# Side-chain swaps in a nanobody designed against a SpoVG family protein

A surface made of strands and loops, with hydrophobic side chains lying beside lysines and exposed backbone, poses a mixed chemical problem. A binder has to cover the nonpolar groups while leaving the polar ones either paired or in water. The site considered here belonged to a SpoVG family protein from the bacterial candidate phyla, and the binder was a nanobody (VHH). Every structure and binding effect described was predicted by computation, not measured.

Target sequence: MISYISEIQIIPVKPKAGIIAFASFVLNKDLFLGSIAVVTRPTGGFRLLYPTHKSGTKNFSIYHPINKKCAQEIENVIIKKFEEVMTHDRYSCYDPS

Starting nanobody: QVQLQESGGGLVQAGGSLRLSCAASGTISSINTMGWYRQAPGKEREFVAAIFWDGEAFYADSVKGRFTISRDNAKNTVYLQMNSLKPEDTAVYYCAVGVIGPNGRGVSLYWGQGTQVTVSS

Backbone model:
């Protein structure tokens, strides 16, 4: 097992600047990683935005995956969980209009 | 920086009611979403309910019809009215608050320390 991703939490948000949810998870049962944004693409689909800190004119990554395999594994499981929560919430969300 | 204070947990018999509160304080210009999550012993934290700044609310199926989420934007406080409580609702309940910065930049997710809810049969 290369990576173990658990305790995925999805926090829905009112959409703003393409952001539609936050996510968090635990890596290898050891490290809590939070404040990940789930972002829509204009062409469809979703991507993750890892947290950054702005200092002056520059943005600095707080954390991010350092290889493509890890990045893809995290994205796959978070987007899967997001779709489960949001698809269910869409039909469960009461829309009187 | 944002601090969250949950309250209202406790012991209640099945069929009873509790009302949870979570007040957010600190440097907050606006809160996009507030929500409640719970974690029973030996289980992962699970979604319970969330509410957006405009009052739109979302519920997990397991609590729909029994729990009501609301918020007071002037007080930056979210509430969870829990009715018809079942032993299965026993868990630590965590408040979550999501802030999206100006121009959609800078996301911040805050979690409270949790409040225990115990429902006896």
């Amino acid at each position: 097992m290369i990576s173990y991703i658990s305790e995925i939490q999805i926090i829905p948000v009112k959409p703003k600047a393409g952001i539609i949810a936050f996510a968090s998870f635990v890596l290898n049962k050891d490290l809590f990683l939070g404040s990940i944004a789930v972002v829509t693409r204009p062409t469809g689909g979703f991507r993750l935005l890892y947290p950054t800190h702005k200092s002056g004119t520059k943005n600095f990554s707080i954390y991010h995956p350092i290889n493509k395999k890890c990045a893809q594994e995290i994205e796959n499981v978070i987007i899967k969980k997001f779709e489960e929560v949001m698809t269910h919430d869409r039909y469960s969300c009461y829309d009187p209009s | 920086q944002v601090q969250l204070q949950e309250s209202g947990g406790g012991l209640v018999q099945a069929g009873g009611s509790l009302r949870l509160s979570c007040a957010a304080s600190g440097t907050i210009s606006s809160i996009n979403t507030m929500g409640w999550y719970r974690q029973a012993p030996g289980k992962e934290r699970e979604f319970v309910a969330a509410i957006f700044w405009d009052g739109e609310a979302f519920y997990a199926d397991s609590v729909k019809g029994r729990f009501t989420i609301s918020r007071d934007n002037a007080k930056n406080t979210v509430y969870l009215q829990m009715n018809s409580l079942k032993p299965e609702d026993t868990a630590v309940y965590y408040c979550a608050v999501g802030v999206i910065g100006p121009n959609g930049r800078g996301v911040s997710l805050y979690w409270g320390q949790g409040t225990q809810v115990t429902v006896s049969s």

Numbering runs sequentially along each chain and follows no antibody scheme. In the starting model, the binder's CDR1 and CDR2 loops gathered around target Pro12, Val13 and Lys14, CDR3 covered target Ile19 and Phe22, and the framework met the target strand from Gln9 to Ile11. At each step, a script applied a pair of swaps to the template, meaning the best design up to that point, so each outcome belonged to the pair.

## Step 1: N32S and F52L

With N32S and F52L, the binder ended up binding worse than the template in the prediction. Binder Asn32 had rested on target Val13 and Lys14 and hydrogen-bonded to the lysine's backbone, while binder Phe52 had covered target Pro12 through Lys14. The variant could not be placed reliably, but smaller side chains may have left this stretch poorly covered. The template stood.

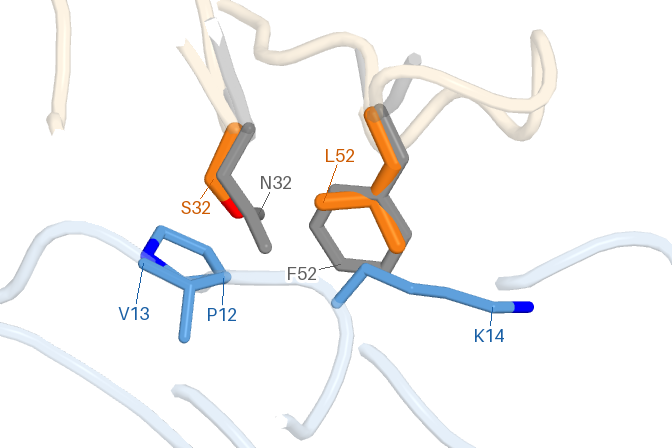
F52L and N32S beside target Pro12, Val13 and Lys14, with the variant laid onto the earlier pose, old side chains in gray, new ones in orange and target residues in blue. Only one of the repeated predictions is pictured each time, with dashes for its possible hydrogen bonds; the text goes by what most predictions agree on, which may be fewer bonds.

## Step 2: F52P and V107I

Set against the template, F52P with V107I was predicted to bind worse and was dropped. Binder Val107 had lain against target Phe22 and Ala37. No dependable structure emerged to show the new contacts. Proline removed both the aromatic ring and the backbone NH of binder Phe52, which could have disturbed CDR2, and isoleucine may have crowded the valine's place.

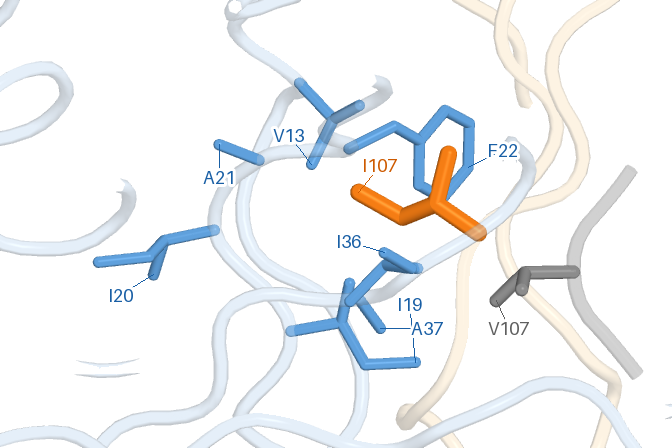
V107I, laid onto the earlier pose, near target Ile19, Phe22 and Ala37.

## Step 3: E56D and L109I

E56D and L109I, when compared with the template, produced looser predicted binding. Binder Glu56 had formed a salt bridge with target Lys14, and binder Leu109 had touched target Ile11 and Phe22. The swaps preserved chemical character, so shorter reach or branching nearer the backbone may have mattered, although the variant's placement was uncertain. Neither was kept.

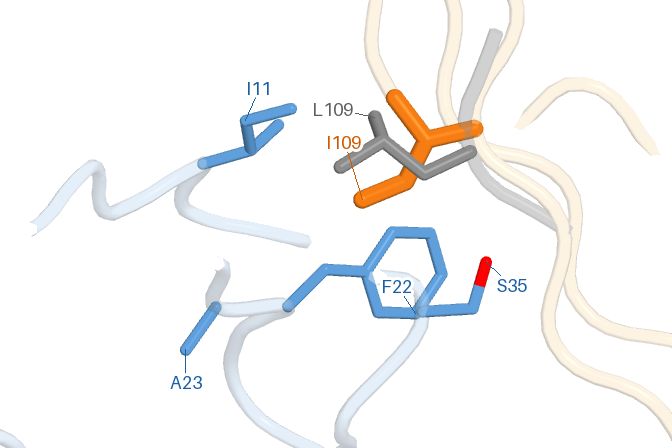
L109I with target Ile11, Phe22, Ala23 and Ser35.

## Step 4: F58W and S108T

As for F58W and S108T, modelled binding ended up weaker, and the template stayed. Binder Phe58 had leaned on target Asp89 and Cys93, whereas binder Ser108 had only grazed target Phe22 and Ser35. Both replacements added bulk, but without a trustworthy pose the contacts did not explain the loss.

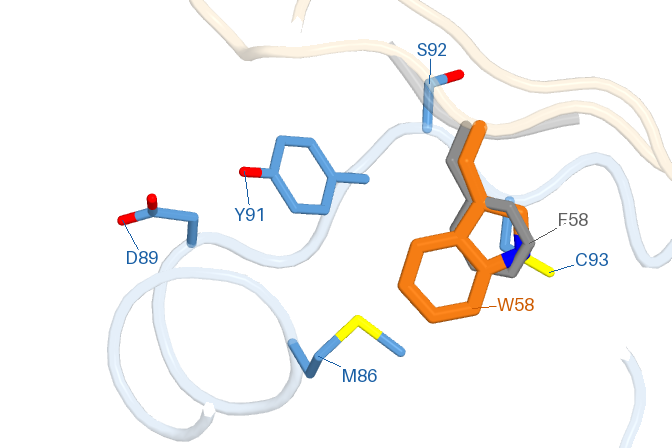
F58W near target Asp89, Tyr91 and Cys93.

## Step 5: T33Y and V99I

For T33Y with V99I, the computed comparison with the template came out worse, and the pair was discarded. Binder Thr33 had hydrogen-bonded to the backbone of target Pro12, while binder Val99 had scarcely reached target Phe22. The new arrangement was unresolved. Tyrosine carries its hydroxyl much farther out than threonine and probably could not have supplied the same bond.

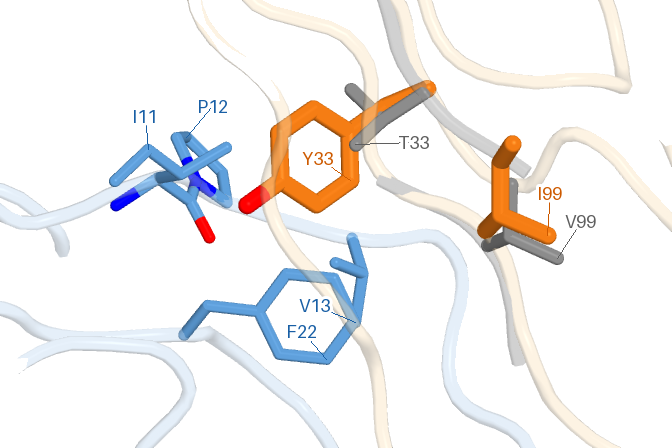
T33Y and V99I, laid onto the earlier pose, with target Ile11, Pro12, Val13 and Phe22.

## Step 6: T33S and D54N

T33S and D54N gave looser predicted binding than the template and were not retained. Serine kept the hydroxyl of binder Thr33 but offered less surface to target Pro12 and Val13. Asparagine removed the charge through which binder Asp54 had paired with target Lys14. Either loss was a plausible cause, though no reliable complex was obtained.

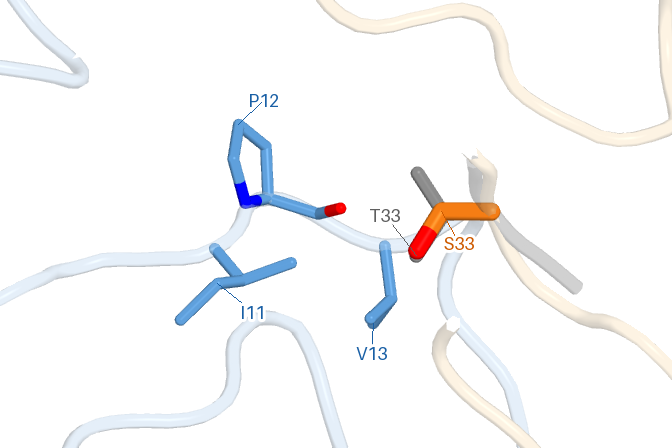
T33S, laid onto the earlier pose, beside target Ile11, Pro12 and Val13.

## Step 7: Y59Q and L109H

With Y59Q and L109H, the binder was predicted to bind about as well as before. Binder Tyr59 had only brushed target Asp89, whereas the glutamine formed a backbone-to-backbone hydrogen bond with it and met target Tyr91. Binder His109 kept the leucine's contacts with target Ile11 and Phe22 and added target Gly34. It bonded to the backbone of target Ser35, a residue the leucine had engaged through its own backbone. Binder Glu56 also gained a salt bridge with target Arg90. These new contacts brought no evident net benefit, and the template was unchanged.

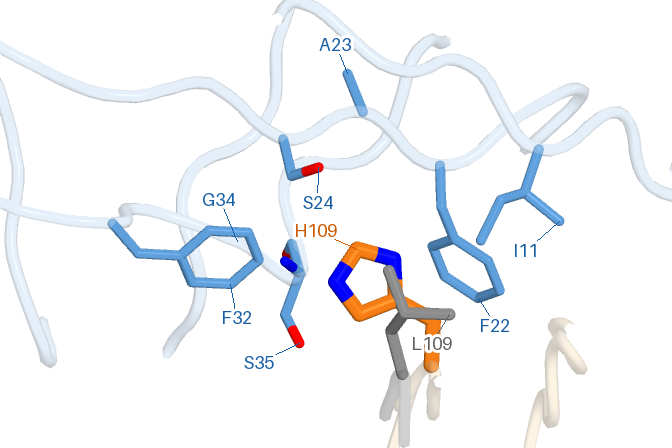
L109H among target Ile11, Phe22, Gly34 and Ser35.

## Step 8: Y59F and V99N

Relative to the template, Y59F with V99N was computed to bind worse and was set aside. Binder Tyr59 and Val99 had made only marginal contact, with target Asp89 and Phe22 respectively, and the variant had no well-defined placement. The contacts left this result unexplained.

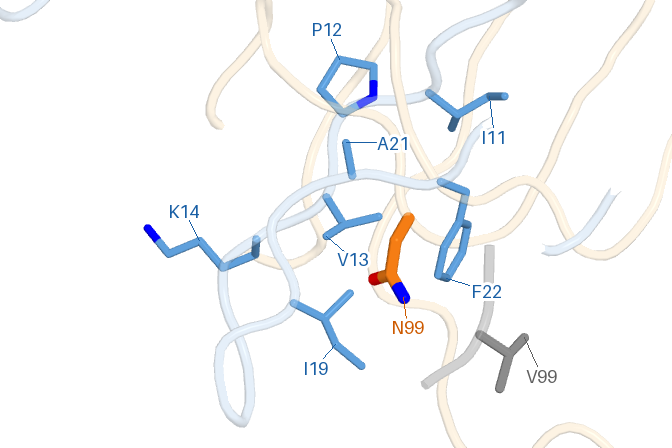
V99N, laid onto the earlier pose, near target Val13, Ile19 and Phe22.

## Step 9: G98A and L109S

G98A and L109S, when compared with the template, produced far tighter predicted binding. Binder Ala98 settled against target Phe22, which glycine had hardly reached. Binder Ser109 gave up target Ile11 but kept the contact with target Phe22 and its own backbone bond to target Ser35, while its hydroxyl bonded to that residue's backbone and side chain. Elsewhere, binder Ala96 gained target Ile11, binder Thr33 traded target Val13 for Ile11, and binder Phe47 moved from target Pro12 to Tyr91.

The pair plausibly suited the mixed surface by offering a methyl group to the aromatic ring and a hydroxyl to the polar groups beside it. This variant became the template.

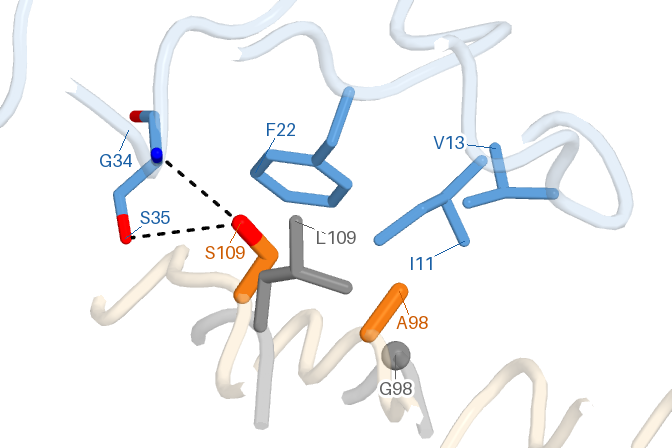
L109S and G98A with target Ile11, Phe22 and Ser35.

## Step 10: G101Y and G104M

As for G101Y and G104M, the binder ended up far worse in predicted binding, and the template stood. Binder Gly101 had bonded through its backbone to target Lys16, and binder Gly104 had skimmed target Ala17 and Ile19. No credible pose resulted. Glycine permits turns that other residues resist, so large side chains may have distorted CDR3 or simply lacked room.

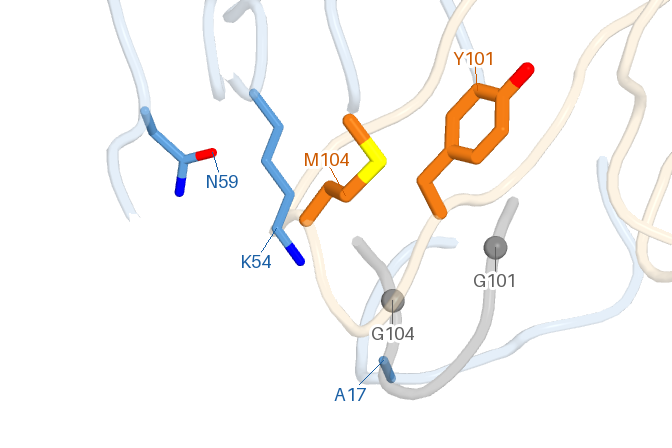
G104M and G101Y, laid onto the earlier pose, with target Ala17, Lys54 and Asn59.

## Step 11: W53D and S108R

Against the template, W53D with S108R was predicted to bind better. Binder Trp53 had lain against target Lys14, and the aspartate formed a salt bridge with it instead, while binder Glu56 lost its own bridge to that lysine. Binder Arg108 exchanged the serine's hydrogen bond with target Ser35 for one to the backbone of target Thr52. A better-placed carboxylate, the long reach of arginine, or both could have accounted for the gain. Both swaps were carried forward.

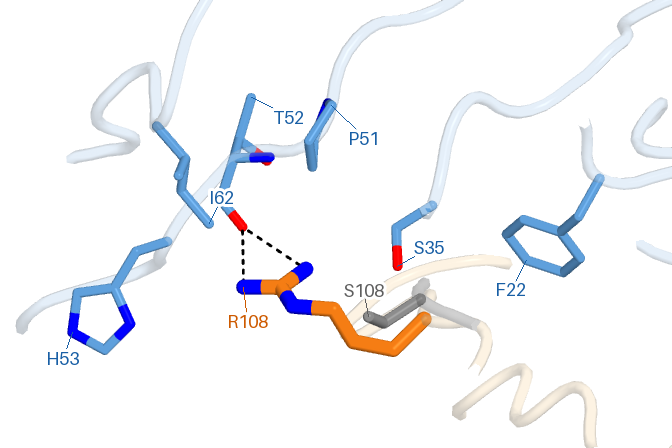
S108R near target Ser35, Pro51, Thr52 and His53.

## Step 12: E56R and V99L

E56R and V99L produced tighter modelled binding than the template. Binder Glu56 had by then lacked a stable partner, and the arginine only grazed target Lys14. Binder Leu99, like the valine, scarcely met target Phe22, and binder Asp54 lost its salt bridge with target Lys14. The contacts did not account for the improvement. Both swaps entered the template.

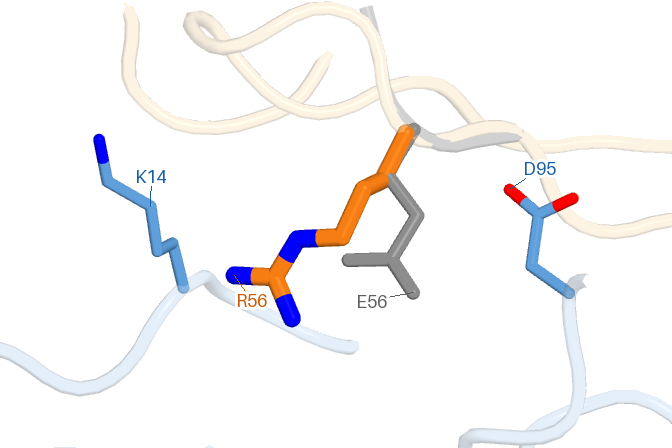
E56R with target Lys14 and Asp95.

## Step 13: D53N and R108P

With D53N and R108P, the binder was expected to bind far worse than the template, which was kept. Asparagine lacked the charge that binder Asp53 had offered target Lys14, and proline could not donate the hydrogen bond that binder Arg108 had made to target Thr52. Although the variant could not be positioned with confidence, the loss suggested again that at least one of these positions mattered.

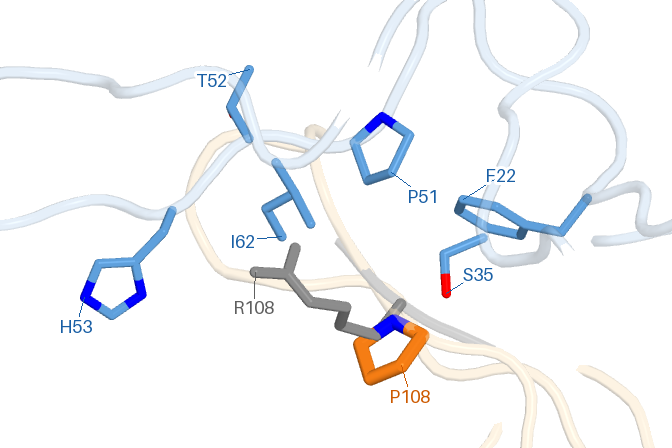
R108P near target Ser35, Pro51, Thr52 and His53.

## Step 14: F52I and Y59H

For F52I with Y59H, the prediction against the template was far worse, and neither swap was adopted. Binder Phe52 had still spanned target Pro12 through Lys14, whereas binder Tyr59 had only brushed target Arg90. The new contacts were undetermined. Leucine, proline and isoleucine at binder position 52 had now all accompanied losses, consistent with a need for the flat ring, though none was tested alone.

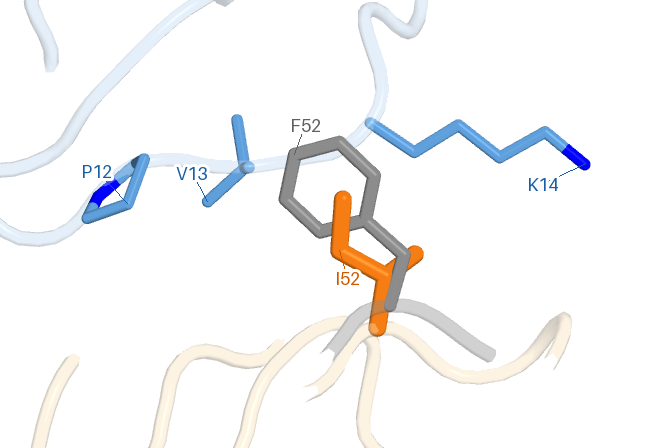
F52I beside target Pro12, Val13 and Lys14.

## Step 15: R108T and S109L

R108T and S109L, when compared with the template, produced far looser predicted binding. Binder Thr108 lost the bond to target Thr52 and found no lasting partner. Binder Leu109 touched target Ile11 but lacked the serine's contacts with target Phe22 and Ser35. As the pose shifted, binder Glu44 and Phe47 picked up target Glu7 and Pro12, while binder Arg45, Asp54 and Ala96 lost packing against target Gln9, Lys14 and Ile11, respectively. The missing hydrogen bonds may have helped hold the binder in register. The template stayed.

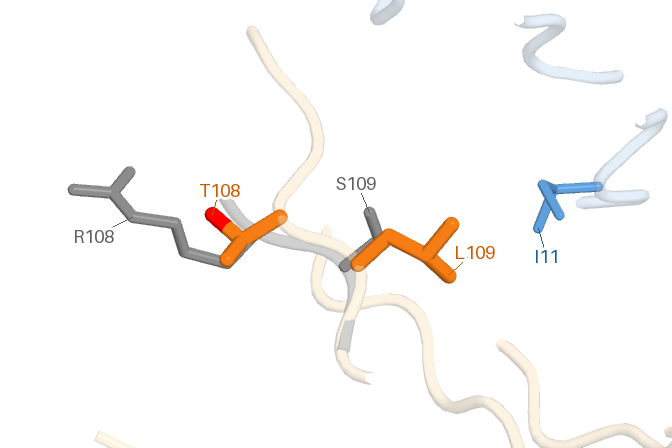
S109L and R108T beside target Ile11, with the old binder laid onto the new pose.

## Step 16: N32D and G101I

As for N32D and G101I, computed binding ended up far weaker than the template's, and the pair was rejected. Binder Asp32 preserved the asparagine's contacts, while binder Ile101 lost the glycine's faint touch on target Lys16. The binder moved, bringing its Phe47 onto target Val85, and its Asp54, Ala96 and Ala98 lost their hold on target Lys14, Ile11 and Phe22, respectively. As in step 10, replacing glycine may have reshaped CDR3, although an effect of the new charge could not be excluded.

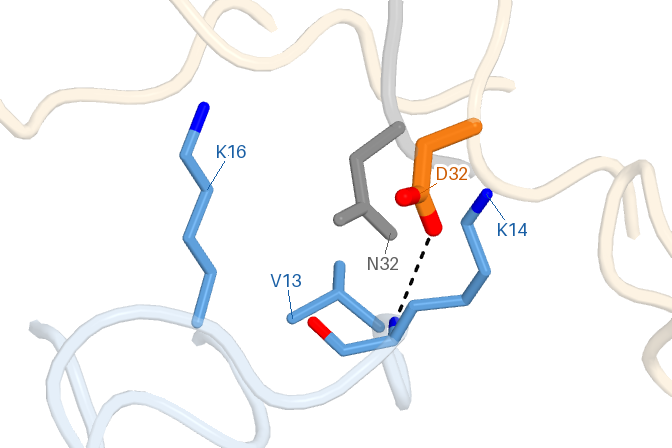
N32D with target Val13, Lys14 and Lys16.

## The final design and what the predictions favored

The best design was the template formed at step 12. It carried W53D, E56R, G98A, V99L, S108R and L109S, had a confidently modelled interface, and was predicted to bind far better than the starting nanobody.

Final nanobody: QVQLQESGGGLVQAGGSLRLSCAASGTISSINTMGWYRQAPGKEREFVAAIFDDGRAFYADSVKGRFTISRDNAKNTVYLQMNSLKPEDTAVYYCAVALIGPNGRGVRSYWGQGTQVTVSS

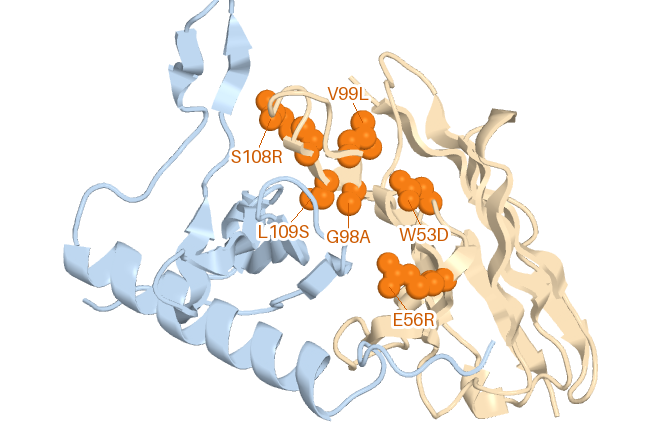
The whole final complex, with the target in pale blue, the binder in pale orange and side chains that differ from the start as orange spheres.

The predictions favored nonpolar cover for target Phe22, supplied by binder Ala98, Ile100 and Val107, with hydrogen bonding alongside. That bonding came from a small hydroxyl side chain at binder position 109, facing target Ser35, and a long donor at 108, reaching the backbone of target Thr52. Along target Pro12 to Lys14, the favored binder had an aromatic ring at 52, a carboxylate at 53, and compact polar residues, Asn32 and Thr33, bonded to the target backbone. Binder Tyr37, Arg45 and Trp111 held the target strand from Gln9 to Ile11 but were never varied. Binder Arg56 and Leu99 accompanied a gain without a clear interface role.

Within the limits of paired swaps, the predictions argued against removing the binder's ring at 52, neutralizing its Asp53, placing threonine or proline at 108, returning to leucine at 109, or putting bulky residues in place of its CDR3 glycines at 101 and 104.